Q: The target is a long-chain-fatty-acid--CoA ligase from Strongyloidea, possibly just one domain: MSYREVEAKVSVVAAGLKDLATGDEPKVVIFAETRAHWLITALACFRANIPIVTVYATLGEDAIAHAIDETGSSILVTSSELLVKVVNLGKRCASLHTLVYFPKVDKAAPEPDLTQFQYVYIT

The starting nanobody, numbered sequentially like the target, is: QVQLQESGGGLVQAGGSLRLSCAASGNSYILFYMGWYRQAPGKEREFVAAIFVRGTAVYADSVKGRFTISRDNAKNTVYLQMNSLKPEDTAVYYCASELGAYWGQGTQVTVSS

Predicted starting complex, target first:
């Protein structure tokens, strides 16, 4: 992936996150493997001046919920592979209402029940 | 898995209008981003327009003021209204989700003088 291609993706994601990040002090939690999408999301948050909270992909539900609750984060960005770990967070974390996830390329992945989130988007 | 299907392409005279549609299927949730790209023969694929989940739109400079992108979340569909078409708009138009790597098969738009 070229630097120009990365820049274009970062610009798109930044505009989209800014569009979602309404209200007082919105924060994005990134719970994903450190790959291109993780990096693009992190750079987009920096460009949009949106505070970012990173959570290691190996952590369990309790640790993820603690990070979200302590920071008051409203938007969770994750991967399709990790969706099963976050299905209960929408009701568990009072501040968290929006889930955005990036799907796997070239694979059909089962979508778990995400109805605990008020808003769910695929990127 | 998400599938994207373009429609609405065809032959149109310069100065005319055409409306493209992109229907998404296979997803239970709304796409964060849907965009249009185009590729003319012998050229690289280029960005045309994109729309985000809450309705914010972005356009390439070459189409600003002539093209309008919109979405209908109830139909899981994005539209590209193309007005004041020029021969240089001739291309295959692709609907895409940029980060999800989902692409439609393309729809041909040909603008004759």
């Amino acid at each position: 992936m070229s630097y120009r291609e990365v820049e274009a993706k970062v610009s798109v994601v930044a505009a989209g996150l800014k569009d979602l990040a309404t209200g007082d002090e919105p924060k994005v939690v990134i719970f994903a493997e450190t790959r291109a999408h993780w990096l693009i999301t992190a750079l987009a948050c920096f460009r949009a001046n949106i505070p970012i909270v990173t959570v290691y992909a190996t952590l369990g539900e309790d640790a993820i919920a603690h990070a979200i609750d302590e920071t008051g984060s409203s938007i969770l960005v994750t991967s399709s592979e990790l969706l099963v770990k976050v299905v209960n967070l929408g009701k568990r974390c009072a501040s968290l209402h929006t889930l955005v996830y990036f799907p796997k390329v070239d694979k059909a992945a089962p979508e778990p029940d995400l109805t605990q989130f008020q808003y769910v988007y695929i990127t | 898995q998400v599938q994207l299907q373009e429609s609405g392409g065809g032959l149109v005279q310069a100065g005319g209008s055409l409306r493209l549609s992109c229907a998404a299927s296979g997803n239970s949730y709304i796409l964060f981003y849907m965009g249009w790209y185009r590729q003319a023969p012998g050229k690289e694929r280029e960005f045309v327009a994109a729309i985000f989940v809450r309705g914010t739109a972005v356009y390439a400079d070459s189409v600003k003021g002539r093209f309008t992108i919109s979405r209908d979340n109830a139909k899981n569909t994005v539209y590209l209204q193309m007005n004041s078409l020029k021969p240089e708009d001739t291309a295959v138009y692709y609907c895409a989700s940029e980060l999800g790597a989902y692409w439609g098969q393309g729809t041909q738009v040909t603008v004759s003088s």

A: All structures and outcomes here are computed, with each change judged from a predicted interface rather than measured.

Q: Do Tyr29Trp and Phe32Leu in the binder's CDR1 raise predicted binding?

A: They don't; they lower it. In the parent, Tyr29 rests against the target's Tyr101, Glu111, Leu114, Val120 and Ile122, and Phe32 against its Gly16, Leu20, Tyr121 and Thr123. The variant has no reliable placement, so either ring could be the one that matters.

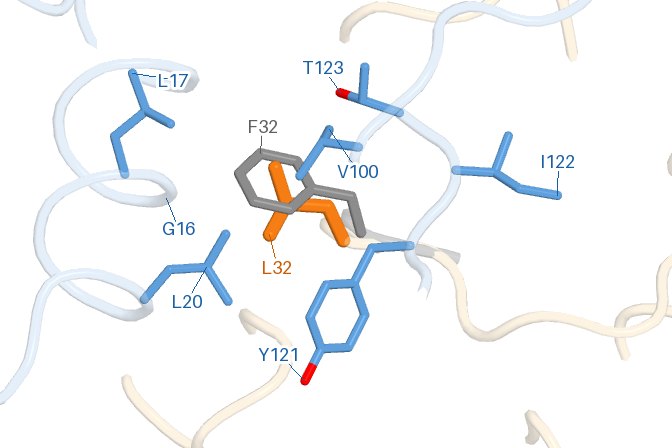
Phe32Leu near the target's Gly16, Leu20 and Tyr121, with the old side chain gray, the new one orange and target residues blue. These views use one predicted model apiece and draw its polar contacts as dashes; the description keeps to bonds found in a majority of the models.

Q: How would binding shift with Tyr29Phe and Glu98Gln?

A: It would likely weaken. Tyr29 loses its hydroxyl, and CDR3's Glu98, which grazes the target's Lys9, loses its charge. The new complex is too uncertain to show which counts.

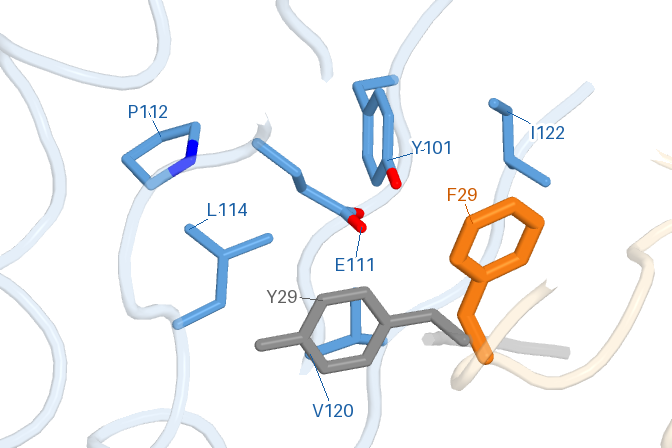
Tyr29Phe near the target's Tyr101, Leu114 and Val120.

Q: Suppose Arg54Leu and Gly100His are present. Is this a poorer binder?

A: Yes, it is predicted to be. CDR2's Arg54 lies against the target's Asp19 and Leu20, while Gly100 has no stable contact. Leucine may suit the acidic Asp19 poorly, but no dependable structure emerges and histidine could be responsible.

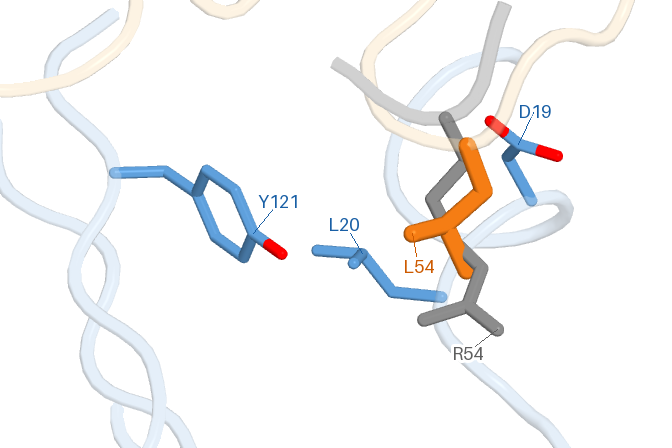
Arg54Leu beside the target's Asp19 and Leu20.

Q: Would Ser28Asn with Ile30Trp be expected to raise or lower binding?

A: Lower it, most likely. Ser28 hydrogen-bonds to the target's Glu111, and Ile30 touches its Tyr121 while pairing backbones with its Ile122. Tryptophan might crowd that pairing, though the variant's position is unresolved.

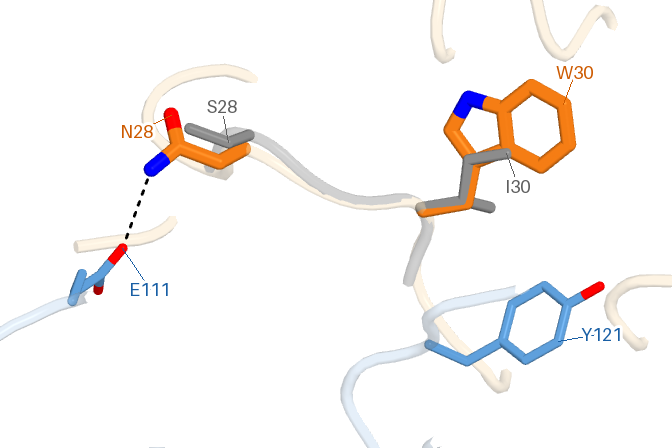
Ser28Asn and Ile30Trp with the target's Glu111 and Tyr121.

Q: My colleague expects Leu99Asn to bind more poorly than the parent. Is that so?

A: Yes, the prediction agrees. Leu99 sits against Lys9 and Val13 on a target helix, and with asparagine no convincing complex forms. This spot probably needs a hydrophobic side chain.

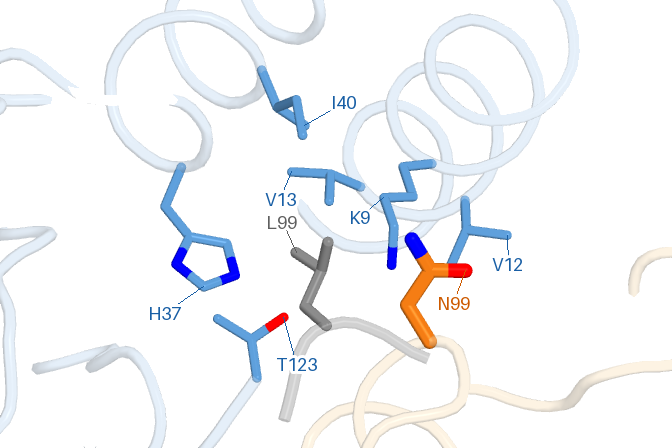
Leu99Asn near the target's Lys9, Val12 and Val13.

Q: Do Phe52Leu and Arg54Ser raise predicted binding?

A: They don't; it is flat, so the parent stays. Leucine covers the target's Val12, Ala15 and Gly16 as phenylalanine does. Serine gives up the target's Leu20 but hydrogen-bonds to its Asp19, and the binder's Phe47 and Ala50 gain contact with that helix. Neither large side chain seems essential.

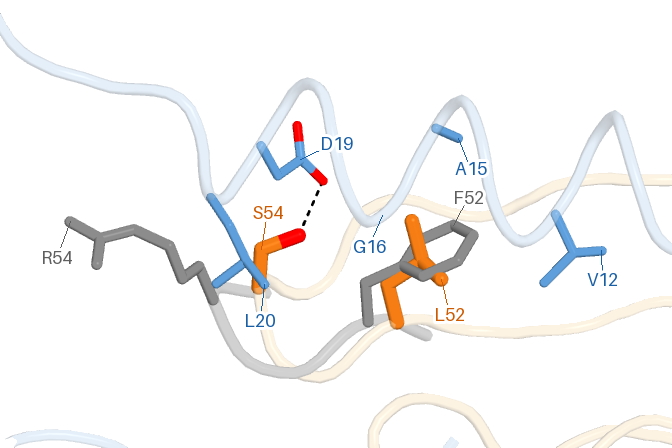
Phe52Leu and Arg54Ser along the target's Val12, Ala15, Gly16 and Asp19.

Q: How would binding shift with Tyr102Glu?

A: It would probably not shift, and the change is not kept. Tyrosine leans on the target's Pro103, whereas glutamate finds no steady partner. That contact apparently contributes little in this parent.

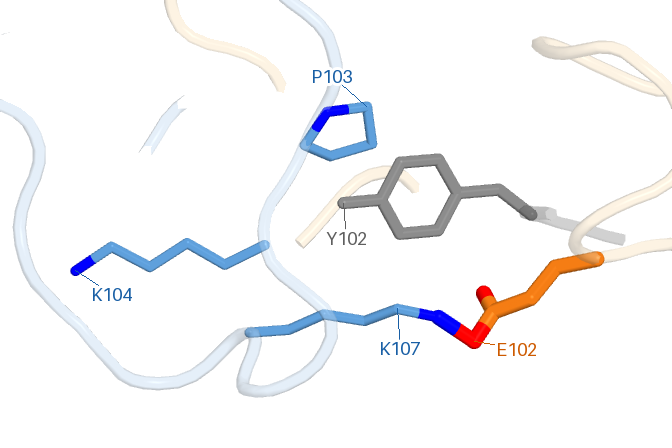
Tyr102Glu near the target's Pro103, Lys104 and Lys107.

Q: Suppose the binder carries Tyr29Phe and Leu31Tyr. Is it poorer?

A: Yes, by the prediction. The Tyr29 hydroxyl goes, and a bulkier ring replaces Leu31, which touches the target's Ile122. Without a trustworthy structure, their effects can't be separated.

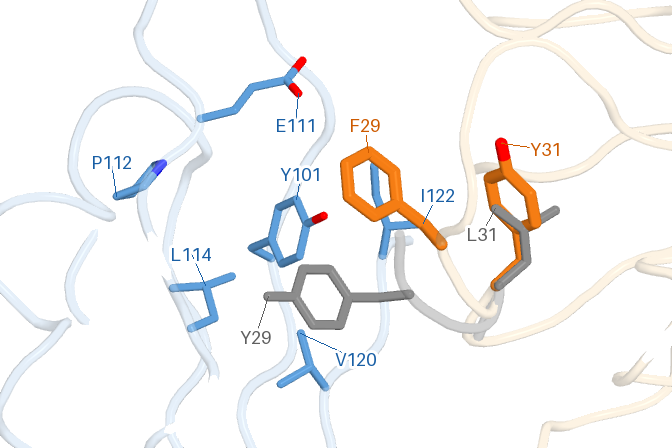
Tyr29Phe and Leu31Tyr near the target's Tyr101, Val120 and Ile122.

Q: Should Tyr33Val raise or lower binding?

A: Lower it, most likely. Tyr33 in CDR1 touches the target's Val12, and the variant is not placed with confidence. Valine may miss that contact or, being branched near the backbone, disturb the loop.

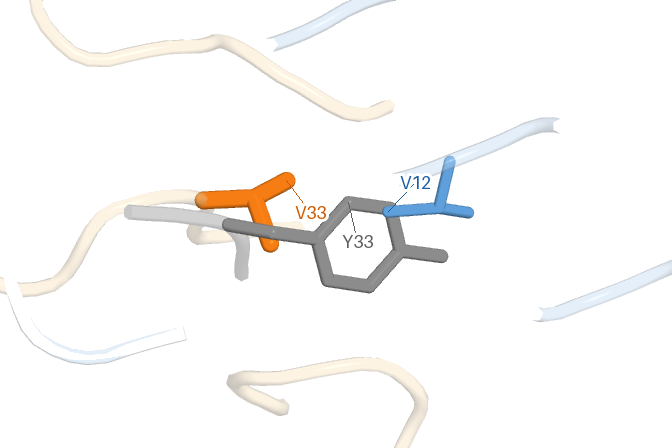
Tyr33Val beside the target's Val12.

Q: Is my colleague right that Val53Pro with Ala101Glu binds more poorly?

A: No, it is predicted to bind more strongly and becomes the parent. Proline keeps valine's contacts with the target's Leu20 and Tyr121, perhaps stiffening CDR2. Glutamate brushes the target's Lys9, where alanine has no steady contact. The binder's Phe32 also gains the target's Val13 and Val100. Neither change can be credited alone.

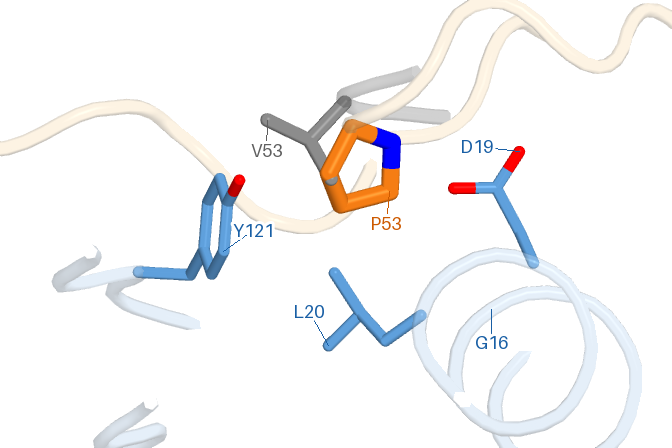
Val53Pro near the target's Leu20 and Tyr121.

Q: Do Tyr33Gly and Leu99Phe raise predicted binding?

A: They do, and both carry forward. Leu99 touches the target's Lys9 and Val12, whereas phenylalanine nestles among its Val13, His37, Ile40, Phe102 and Thr123. Glycine gives up the target's Val12, which the binder's Phe47 and Glu98 take over, although Phe32 and Arg54 lose some packing. The ring plausibly fills a largely hydrophobic pocket and glycine may make room, but neither is tested alone.

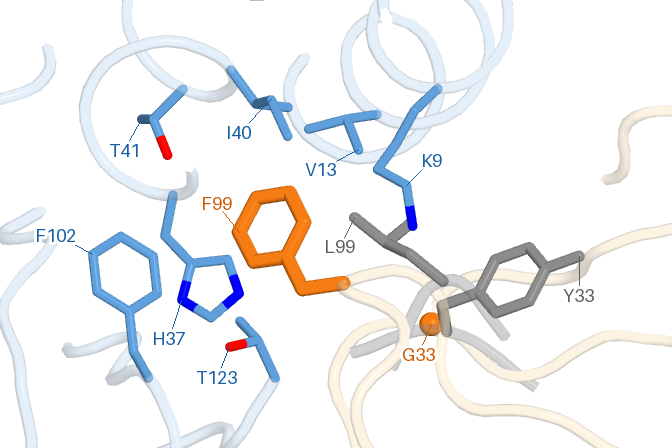
Leu99Phe and Tyr33Gly with the target's Val13, His37, Ile40 and Phe102.

Q: How would binding shift with Glu98Pro?

A: It would probably strengthen greatly, making this the parent. Proline keeps the contact with the target's Val12, and the backbone hydrogen bond to its Lys9 passes from binder residue 98 to Phe99. The binder's Leu31 leaves the target's Ile122. So small a rearrangement hardly explains the gain; proline may hold CDR3 in a shape that seats Phe99.

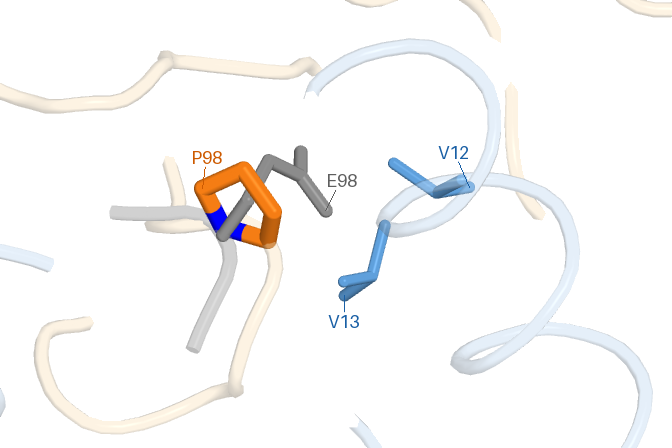
Glu98Pro beside the target's Val12 and Val13.

Q: Suppose Tyr29Phe and Tyr102Gln are present. Does the binder become poorer?

A: Yes, poorer in the prediction. Phenylalanine keeps tyrosine's contacts with the target's Tyr101, Leu114 and Val120. The binder's Tyr102 now covers the target's Pro103 and Thr123, but glutamine only grazes Pro103, which the binder's Glu101 also lets go. That lost packing could matter, although every design with Tyr29Phe so far has also fallen short.

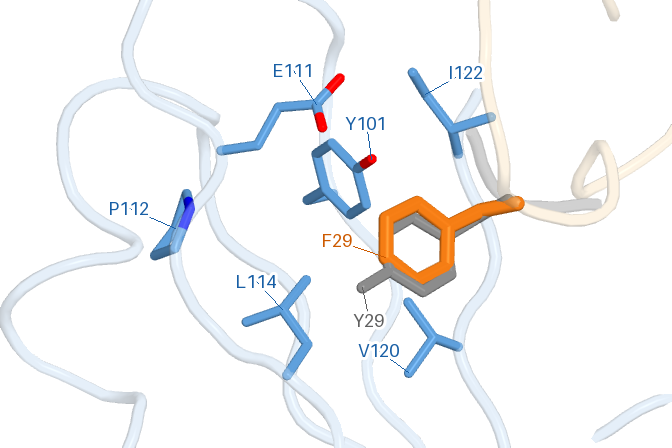
Tyr29Phe among the target's Tyr101, Leu114 and Val120.

Q: Would Glu101His be expected to raise or lower binding?

A: Lower it, most likely. Glutamate hydrogen-bonds to the target's His37 and lies against its Pro103. Histidine keeps both and adds hydrogen bonds to the target's Thr123, as does the binder's Ser97. The contacts don't explain the decline; a negative charge may simply suit this spot better.

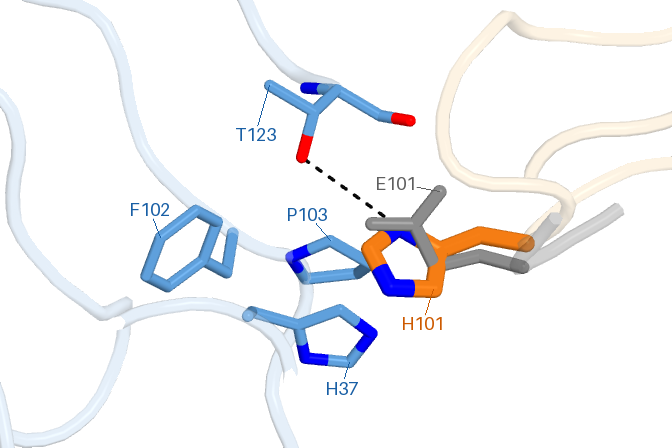
Glu101His near the target's His37, Pro103 and Thr123.

Q: My colleague expects Asn27Met with Tyr29Val to bind more poorly. Is that so?

A: Yes, much more poorly, according to the prediction. Asn27 just reaches the target's Ile122 and Tyr29 covers its Tyr101, Leu114 and Val120, but neither replacement holds a contact. The binder's Pro53 and Tyr102 also lose packing. Losing the ring is the likelier cause, though it isn't isolated.

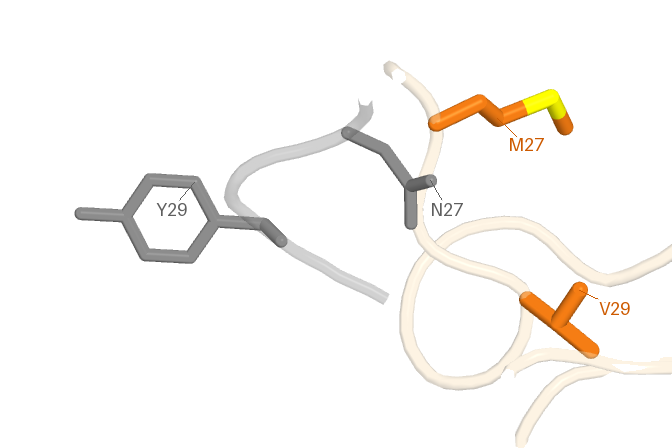
Tyr29Val and Asn27Met, with the old binder laid onto the new pose and no target residue near enough to draw.

Q: Do Tyr29Asp and Ile30Tyr raise predicted binding?

A: They don't; they lower it. Aspartate hydrogen-bonds to the target's Tyr101 and still touches its Val120, but loses Leu114. Tyr30 keeps isoleucine's contact with the target's Tyr121 and backbone bond to its Ile122. A charge on the hydrophobic patch may cost more than the new bond returns.

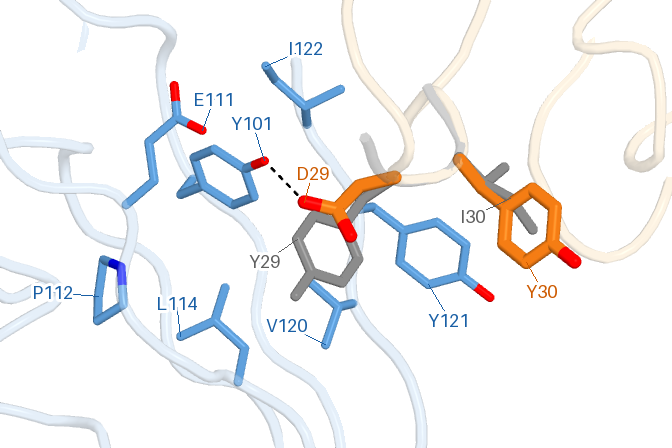
Tyr29Asp and Ile30Tyr near the target's Tyr101, Leu114, Val120 and Tyr121.

Q: How would binding shift with Ile30Pro and Met34Arg?

A: It would probably strengthen, and both are kept. Proline preserves the packing on the target's Tyr121 and the backbone bond to its Ile122, while neither residue at binder position 34 has a steady contact. The contacts don't account for the gain, though proline might preshape CDR1.

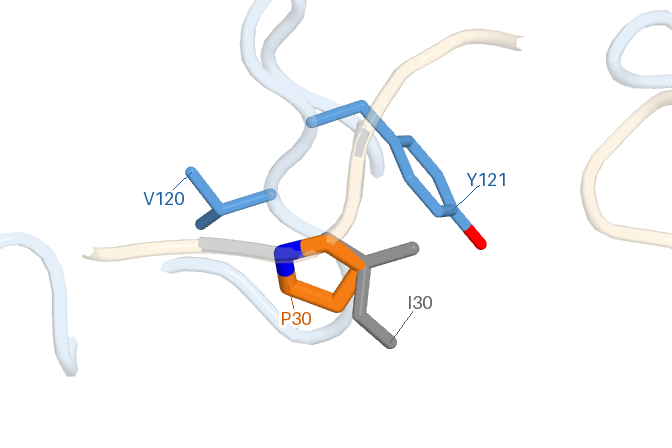
Ile30Pro beside the target's Val120 and Tyr121.

Q: Which design is best overall?

A: That last one, with a confidently modelled interface and far better predicted binding than the start. It carries Ile30Pro, Tyr33Gly, Met34Arg, Val53Pro, Glu98Pro, Leu99Phe and Ala101Glu: QVQLQESGGGLVQAGGSLRLSCAASGNSYPLFGRGWYRQAPGKEREFVAAIFPRGTAVYADSVKGRFTISRDNAKNTVYLQMNSLKPEDTAVYYCASPFGEYWGQGTQVTVSS

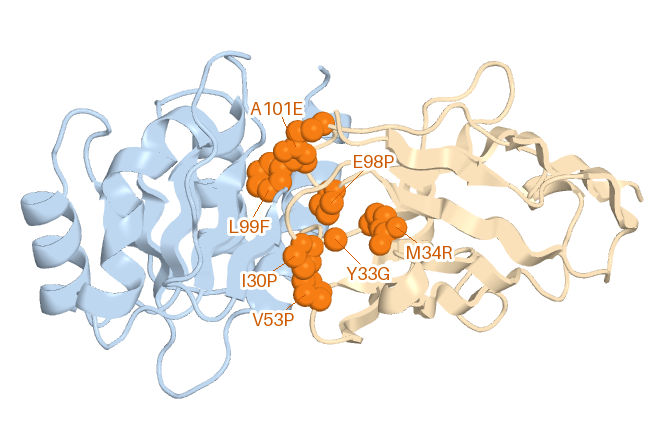
The final complex, with the target pale blue, the binder pale orange and side chains that differ from the start as orange spheres.

Q: What does this target want from a binder?

A: The predictions favor aromatic side chains at three binder positions: Tyr29 on the target's Tyr101, Leu114 and Val120; Phe32 among its Val13, Gly16, Leu17, Leu20 and Val100; and Phe99 in the pocket by its His37, Ile40 and Phe102. The backbones of binder residues 30 and 32 pair with the target's Ile122.

Along the target's helix, they favor a hydrophobic residue at binder position 52 and hydrogen bonds to the target's Asp19 from positions 54 and 56. Glutamate suits binder position 101, facing the target's His37. Proline is clearly favored at 98, and appears at 30 and 53 in improved pairs.

They disfavor asparagine at 99, valine at 33 and histidine at 101, despite histidine's extra hydrogen bonds. Replacing Tyr29 or putting a large aromatic at 30 also fares worse every time, though always alongside another change.